How does a protein get a grip on the face of a beta sheet where greasy and charged side chains lie side by side? Covering an isoleucine or a phenylalanine usually pays, but it can also strip water from a neighbouring lysine, arginine or aspartate, which then needs a new partner. That was the problem posed by our target, a WGR domain-containing protein from Bifidobacterium, and the binder facing it was a nanobody. All the structures and binding effects I describe were computed, and only experiments could confirm them.

The target sequence, possibly a single domain of the protein, was: MAILKHTYKVTIIRTGIGYDIFINEFATDGTRREYERRHHTWALTSHGADRAAQRLISRIKRQNQRDEHPREYTIE

The starting nanobody was: QLQLQESGPGLVKPSETLSLTCTVSGGPPISGWYVYSWIRQPPGKGLEWIGHIIPNLGIRYNPSLKNRVTISVDTSKNQFSLKLSSVTAADTAVYYCARIDYYNPSDYSRGQGTLVTVSS

A model of the two together, with the target as the first chain:
């Protein structure tokens, strides 16, 4: 339930046809607790890769928001 | 030291399936921190990317080959494999496996290559 600070490293490389996009997500609660998650997508063009990276980061941020701020209900 | 070694039959009959295995040794085991690729060079031509796998993250294939290519990983054997179906003489080439550290892309390793001849 900790609120984490997330930072993202985006690597876009041409490894074949098109571009592969790797996002390394680093999360910390400001102590010794750190973890890293990896995400991947791809695009045919360089411009498409920039847009795909932005969309993927936005999706990751939304998921983190939901996971770290769960809805709570009290039924009495 | 990291080594990538291709293995498999050097002669394949037309219409059959070309099957190669790349064994990774002397370095980090196969993991999603790397891109594992298959590349080939037909006689007298340039390098052609066949496809790659990023374990647990994704697989991509060259669209000109996509209906015939399967790339897979066996982490227990620290190997990744290529199957290319319905081969013709045009598939005669030196086949290479490769590993790219996508976090540090200058860290690129390629095997010595293995010649596969498709004989009619």
């Amino acid at each position: 339930m900790a609120i984490l600070k997330h930072t993202y490293k985006v690597t876009i490389i041409r490894t074949g046809i098109g571009y592969d996009i790797f996002i390394n997500e680093f999360a910390t609660d400001g102590t010794r607790r750190e973890y890293e998650r990896r995400h991947h997508t791809w695009a045919l063009t360089s411009h498409g890769a920039d847009r795909a990276a932005q969309r993927l980061i936005s999706r990751i941020k939304r998921q983190n928001q939901r996971d770290e701020h769960p809805r709570e209900y009290t039924i009495e | 030291q990291l080594q990538l070694q291709e293995s498999g039959p050097g002669l394949v009959k037309p219409s059959e399936t070309l099957s190669l295995t790349c064994t990774v040794s002397g370095g980090p085991p196969i993991s999603g921190w790397y891109v594992y690729s298959w590349i080939r060079q037909p006689p007298g031509k340039g390098l052609e990317w066949i496809g790659h796998i990023i374990p647990n993250l994704g697989i991509r294939y060259n669209p000109s080959l996509k209906n015939r290519v399967t790339i897979s990983v066996d982490t227990s054997k620290n190997q990744f494999s290529l199957k290319l179906s319905s081969v013709t003489a045009a598939d005669t080439a030196v086949y290479y496996c490769a590993r790219i550290d996508y976090y540090n892309p200058s860290d690129y390793s390629r095997g010595q290559g293995t010649l596969v001849t498709v004989s009619s």

Residues are numbered sequentially along each chain, without an antibody numbering scheme. Every substitution was in the nanobody, and each round was compared with the parent sequence, meaning the best design up to that point.

Round one, Y102G/Y103I, replaced neighbouring tyrosines in CDR3. Y102 had rested against target F22, and Y103 against target K9 and N24. The variant was predicted to bind worse. It gave no reliable pose, so its contacts were unknown. Giving up both rings plausibly cost contact surface, though I could not divide the blame between them.

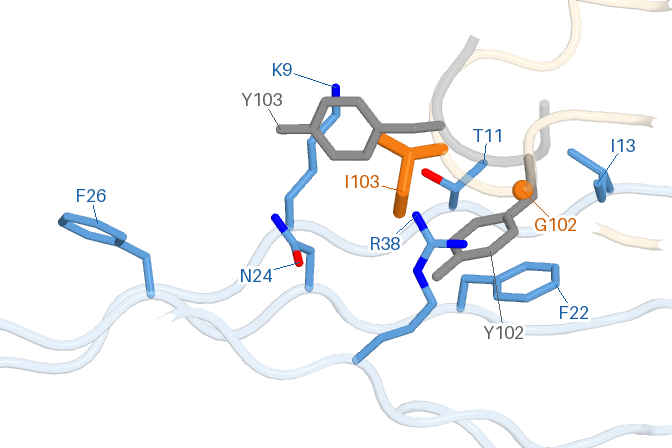
Y102G/Y103I near target K9, F22 and N24, with old side chains in gray, new ones in orange and target residues in blue. The close-ups each come from a single predicted structure, whose polar contacts are dashed; the text follows the consensus of the predictions, so the two can differ.

In round two, Y102F removed only the hydroxyl from the ring that lay against target F22. The modelled interaction got weaker, and the binding geometry was uncertain. No hydrogen bond to the target had been assigned to that hydroxyl, so the contacts did not explain the result.

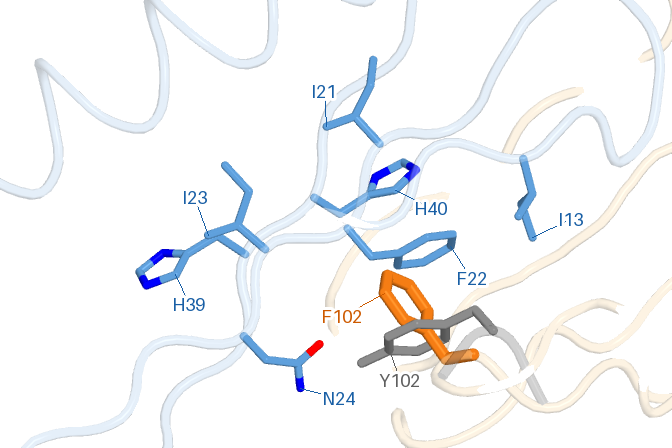
Y102F, laid onto the parent's pose, near target I13, F22 and N24.

Round three combined I54L/Y102V. Both old residues touched target F22, and I54, in CDR2, also met target H40. This pair was predicted to be deleterious. There was no dependable structure to inspect, but reshaping two side chains around the same phenylalanine may have loosened the fit.

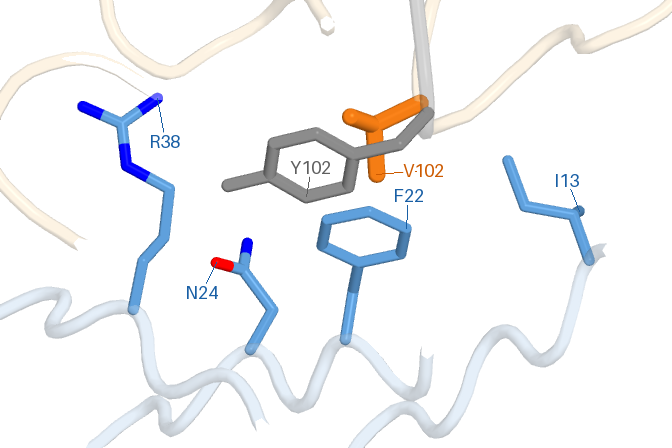
Y102V beside target I13, F22 and N24.

Round four moved to CDR1 with G32R, at a glycine whose backbone made a hydrogen bond to target R38. The nanobody was predicted to bind far worse and could not be placed with confidence. An arginine there might have repelled R38, or the loop might have needed a backbone shape that glycine adopts more easily than other residues.

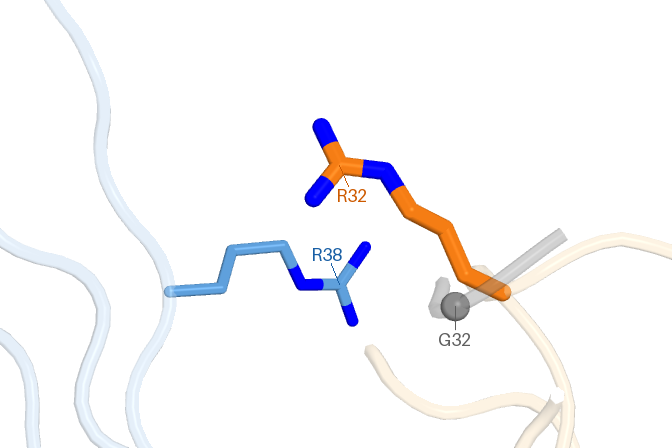
G32R beside target R38.

In round five, G32Q/H52N changed the same glycine along with a CDR2 histidine that lay against target T15 and hydrogen bonded to target D20. Predicted binding was worse, with no clear pose. Asparagine can form hydrogen bonds, but it may have lacked the reach of histidine, and losing the glycine could equally have been responsible.

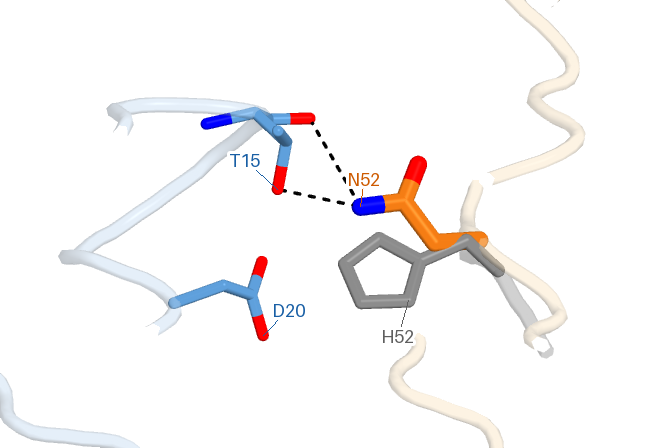
H52N beside target T15 and D20.

Round six, G32E/W33S, altered adjacent CDR1 residues that both met target R38, with the tryptophan also covering target E36. Together they weakened the modelled interaction. A glutamate near an arginine sounds attractive, but no trustworthy structure showed them pairing, and any attraction may have been outweighed by losing the glycine and the broad indole ring.

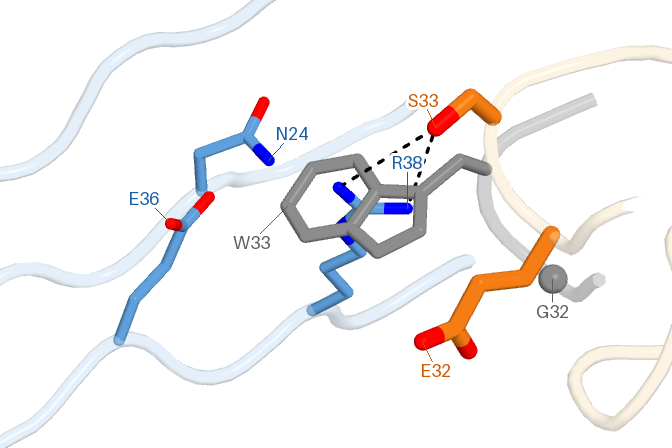
G32E/W33S near target N24, E36 and R38.

Round seven, still on the starting sequence, was V35L/Y103E. V35 in CDR1 had touched target F22, while Y103 had leaned on target K9 and N24. This variant was predicted to bind better and became the parent sequence. E103 formed a salt bridge with K9 and a hydrogen bond to N24, and L35 reached target T15 as well as F22. Elsewhere, binder R60 gained a hydrogen bond to the T15 backbone, and binder W33 lost contact with target E36. Giving the lysine a charged partner was a likely benefit, although the longer leucine could also have contributed.

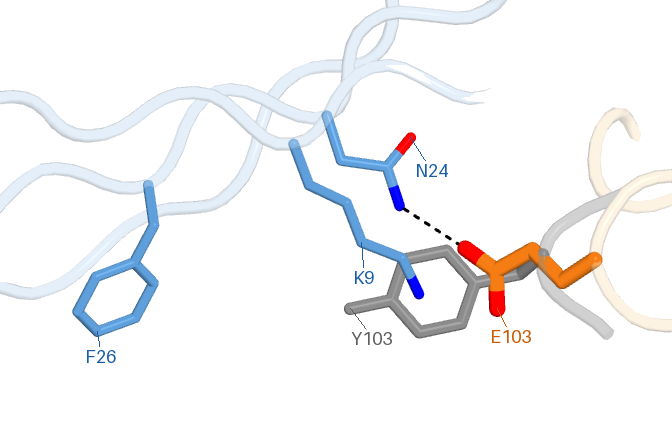
Y103E beside target K9, N24 and F26.

Round eight, L57G, removed a CDR2 side chain that sat against target R38 and H40. The substitution was predicted to be strongly deleterious and left no convincing pose. Arginine and histidine are polar, yet both offer surfaces for packing, and the leucine probably covered these in a way that glycine could not.

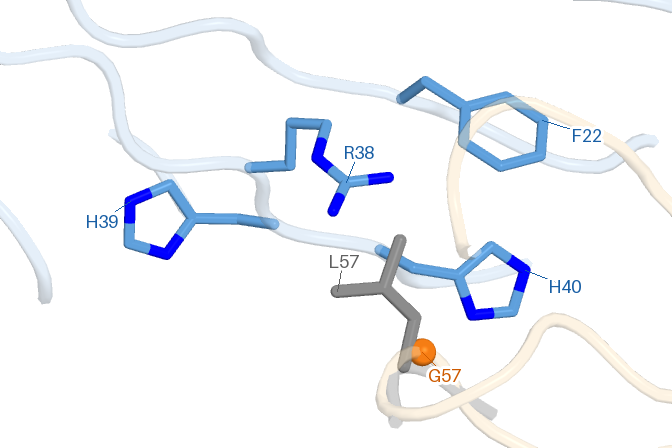
L57G, laid onto the parent's pose, near target F22, R38, H39 and H40.

In round nine, G32Y/L57T changed that leucine and the glycine bonded to target R38. The modelled interaction became much weaker, and the new contacts could not be established. I suspected crowding from the tyrosine, poorer coverage by the small, polar threonine, or both.

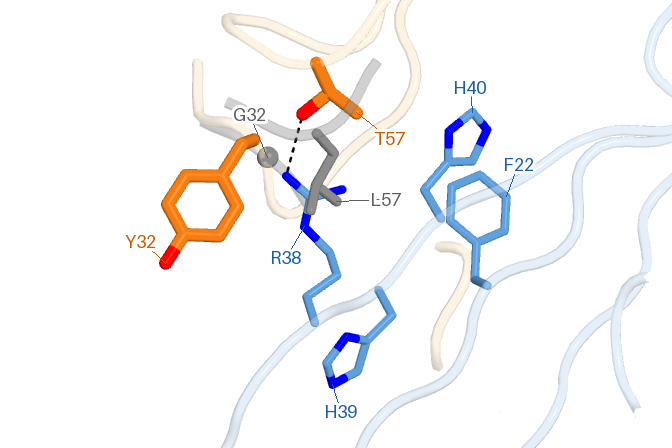
G32Y/L57T near target F22, R38 and H40.

Round ten was W33R/R60N. W33 lay against target R38. R60, in CDR2, formed a salt bridge with target D20, rested on target W42 and hydrogen bonded to the target backbone at T15 and I17. The variant was predicted to bind far worse, with no settled geometry. Asparagine was probably too short to replace those interactions and lacked the charge, while R33 may have brought an unwelcome positive charge near R38.

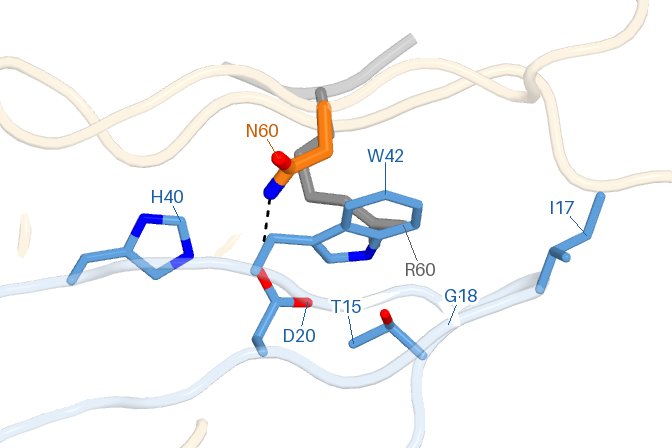
R60N among target T15, I17, D20 and W42.

Round eleven, Y102K, put a lysine in place of the tyrosine on target F22. This was predicted to be highly deleterious. No reliable complex emerged, but a reasonable inference was that a charged amine fitted poorly beside a hydrophobic ring, where it could lose water without gaining an acidic partner.

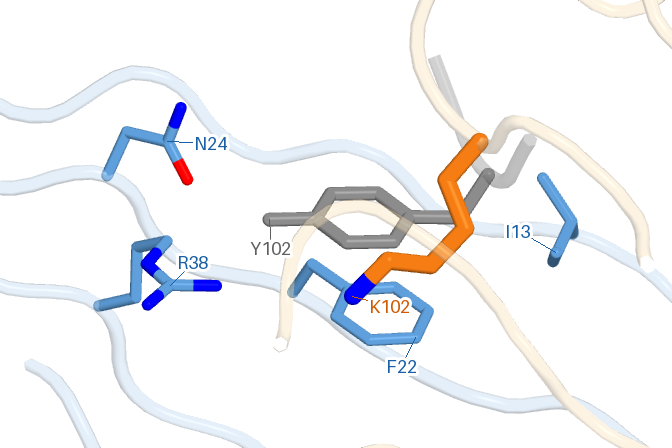
Y102K, laid onto the parent's pose, near target I13, F22 and R38.

Round twelve brought G32D/L35F, at the glycine bonded to target R38 and the leucine touching target T15 and F22. The modelled interaction got weaker. Yet D32 lay against R38 and formed a salt bridge with it, and F35 reached target I13 in addition to T15 and F22. Binder R60 also shifted its hydrogen bond from the backbone of T15 to the side chain. These contacts did not explain the loss. Loop strain or crowding might have, which is a reason to distrust a design judged only by the contacts it adds.

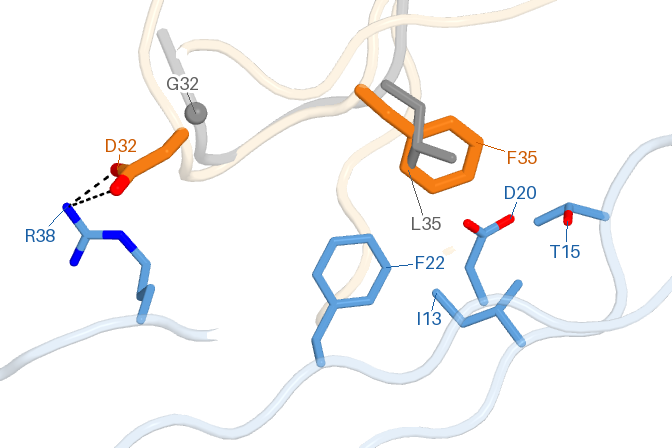
G32D/L35F near target I13, T15, F22 and R38.

In round thirteen, W33G/L57R replaced the tryptophan on target R38 and the leucine on target R38 and H40. Binding was predicted to be much worse, and the pose was unresolved. The pair probably took hydrophobic cover away from R38 while setting a like charge beside it.

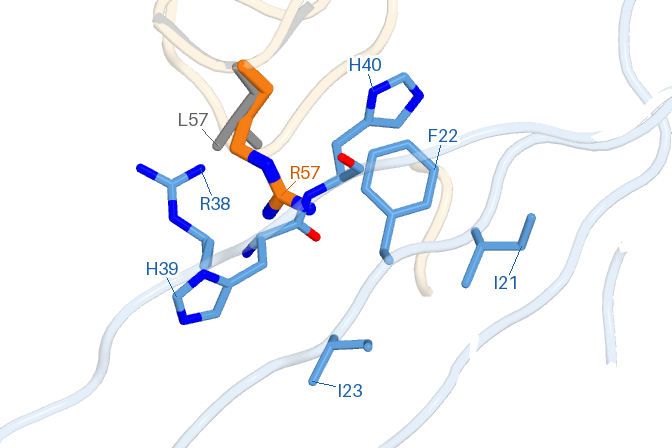
L57R, laid onto the parent's pose, near target F22, R38 and H40.

Round fourteen was I100L/Y102L in CDR3, where I100 had made no consistent target contact and Y102 still met target F22. The pair was predicted to be beneficial, and both substitutions entered the parent sequence. L102 kept the F22 contact, and L100 just grazed target I13. Binder L35 lost its contacts with target T15 and F22, while the hydrogen bond from binder R60 moved from the T15 backbone to its side chain. The contacts offered no obvious net gain. The leucines may simply have fitted this surface better, but neither was tested alone.

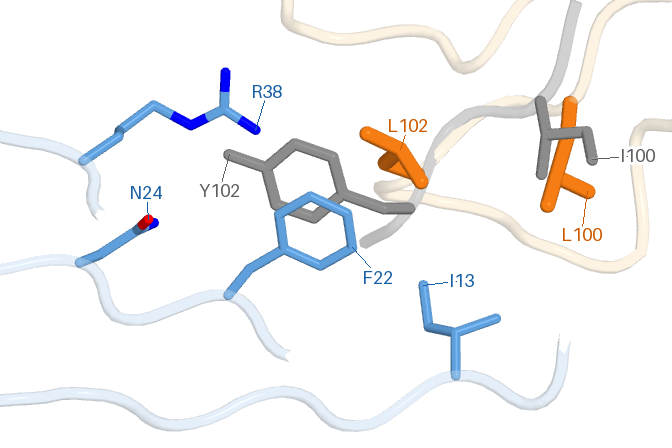
I100L/Y102L near target I13, F22 and N24.

Round fifteen, R60W/L102V, changed the arginine that engaged target T15, I17, D20 and W42, and shortened the leucine on target F22. The modelled interaction weakened greatly, leaving no credible pose. Tryptophan could not have preserved the salt bridge to D20, and valine may have been too short to cover F22 well.

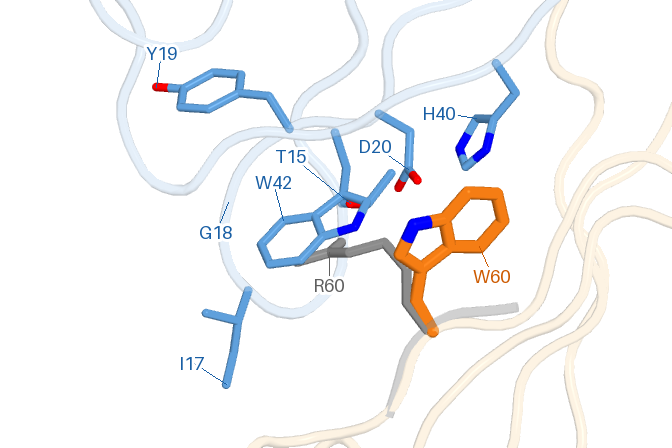
R60W, laid onto the parent's pose, among target T15, I17, D20 and W42.

Round sixteen made I54M/G58L in CDR2. I54 sat against target F22 and H40, while G58 only brushed H40. This nanobody was predicted to bind far worse, and its placement was uncertain. A flexible methionine might have packed less snugly, or a leucine in place of glycine might have distorted the loop.

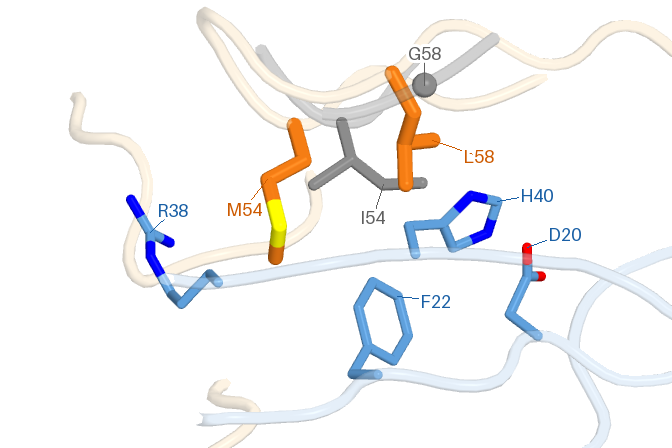
I54M/G58L near target D20, F22, R38 and H40.

In round seventeen, L102I exchanged the leucine on target F22 for its isomer. The modelled interaction got stronger, and the substitution was kept. I102 touched target I13 as well as F22. Binder L100 and P105 also settled against I13, and the salt bridge from binder E103 to target K9 showed up again. Moving the branch closer to the backbone apparently helped CDR3 sit across the hydrophobic patch without adding any bulk.

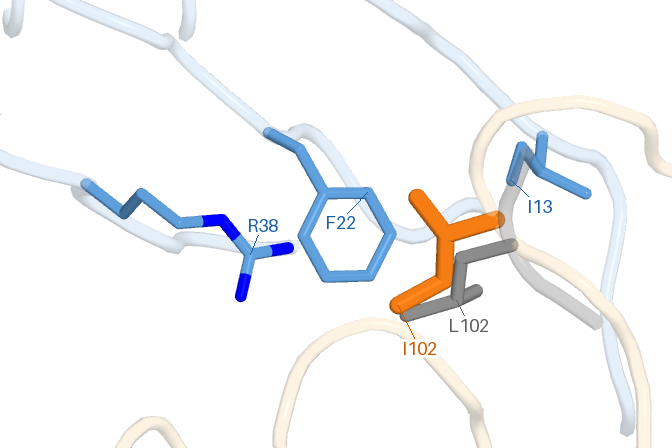
L102I beside target I13, F22 and R38.

That variant was the best overall, carrying V35L/I100L/Y102I/Y103E relative to the start. It was predicted to bind far better than the starting nanobody, with moderate confidence in the modelled interface.

Its sequence was: QLQLQESGPGLVKPSETLSLTCTVSGGPPISGWYLYSWIRQPPGKGLEWIGHIIPNLGIRYNPSLKNRVTISVDTSKNQFSLKLSSVTAADTAVYYCARLDIENPSDYSRGQGTLVTVSS

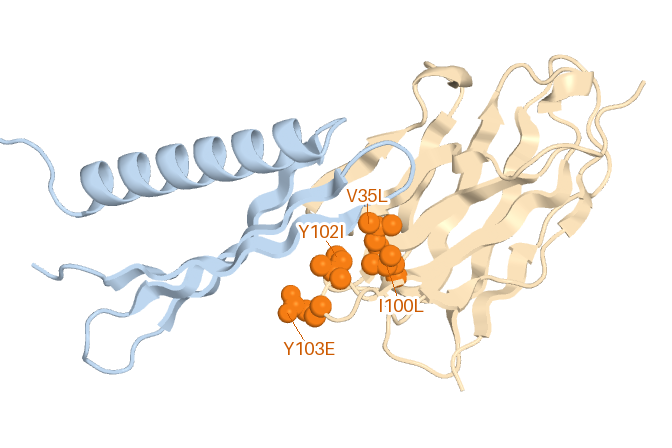
The whole final complex, with the target in pale blue, the binder in pale orange and side chains that differ from the start as orange spheres.

So what did this target want from a binder? Over target I13 and F22, the predictions favored branched aliphatic side chains, with binder I102 spanning both and L100 and P105 beside I13. Shape mattered at position 102, where isoleucine outdid leucine, and phenylalanine and lysine each fell below tyrosine. Next door, the favored designs offered target K9 an acidic partner, E103, although that substitution arrived together with L35.

In CDR2, the predictions favored keeping R60 and H52 as charged and hydrogen bonding partners for target D20, and the hydrophobic I54 and L57 over target F22 and H40. Around target R38, they favored binder L57, the ring of W33 and the backbone of G32. Framework W49 covered target G16 and I17, but was never varied.

The clearest things to avoid, because single substitutions showed large predicted losses, were a positive charge at binder position 32 or 102 and removal of the side chain at 57. The case for keeping W33, H52, I54 and R60 rested on paired substitutions and was less direct. And every variant that replaced G32 was predicted to bind worse, even the one that gained a salt bridge, so the predictions favored leaving that glycine alone.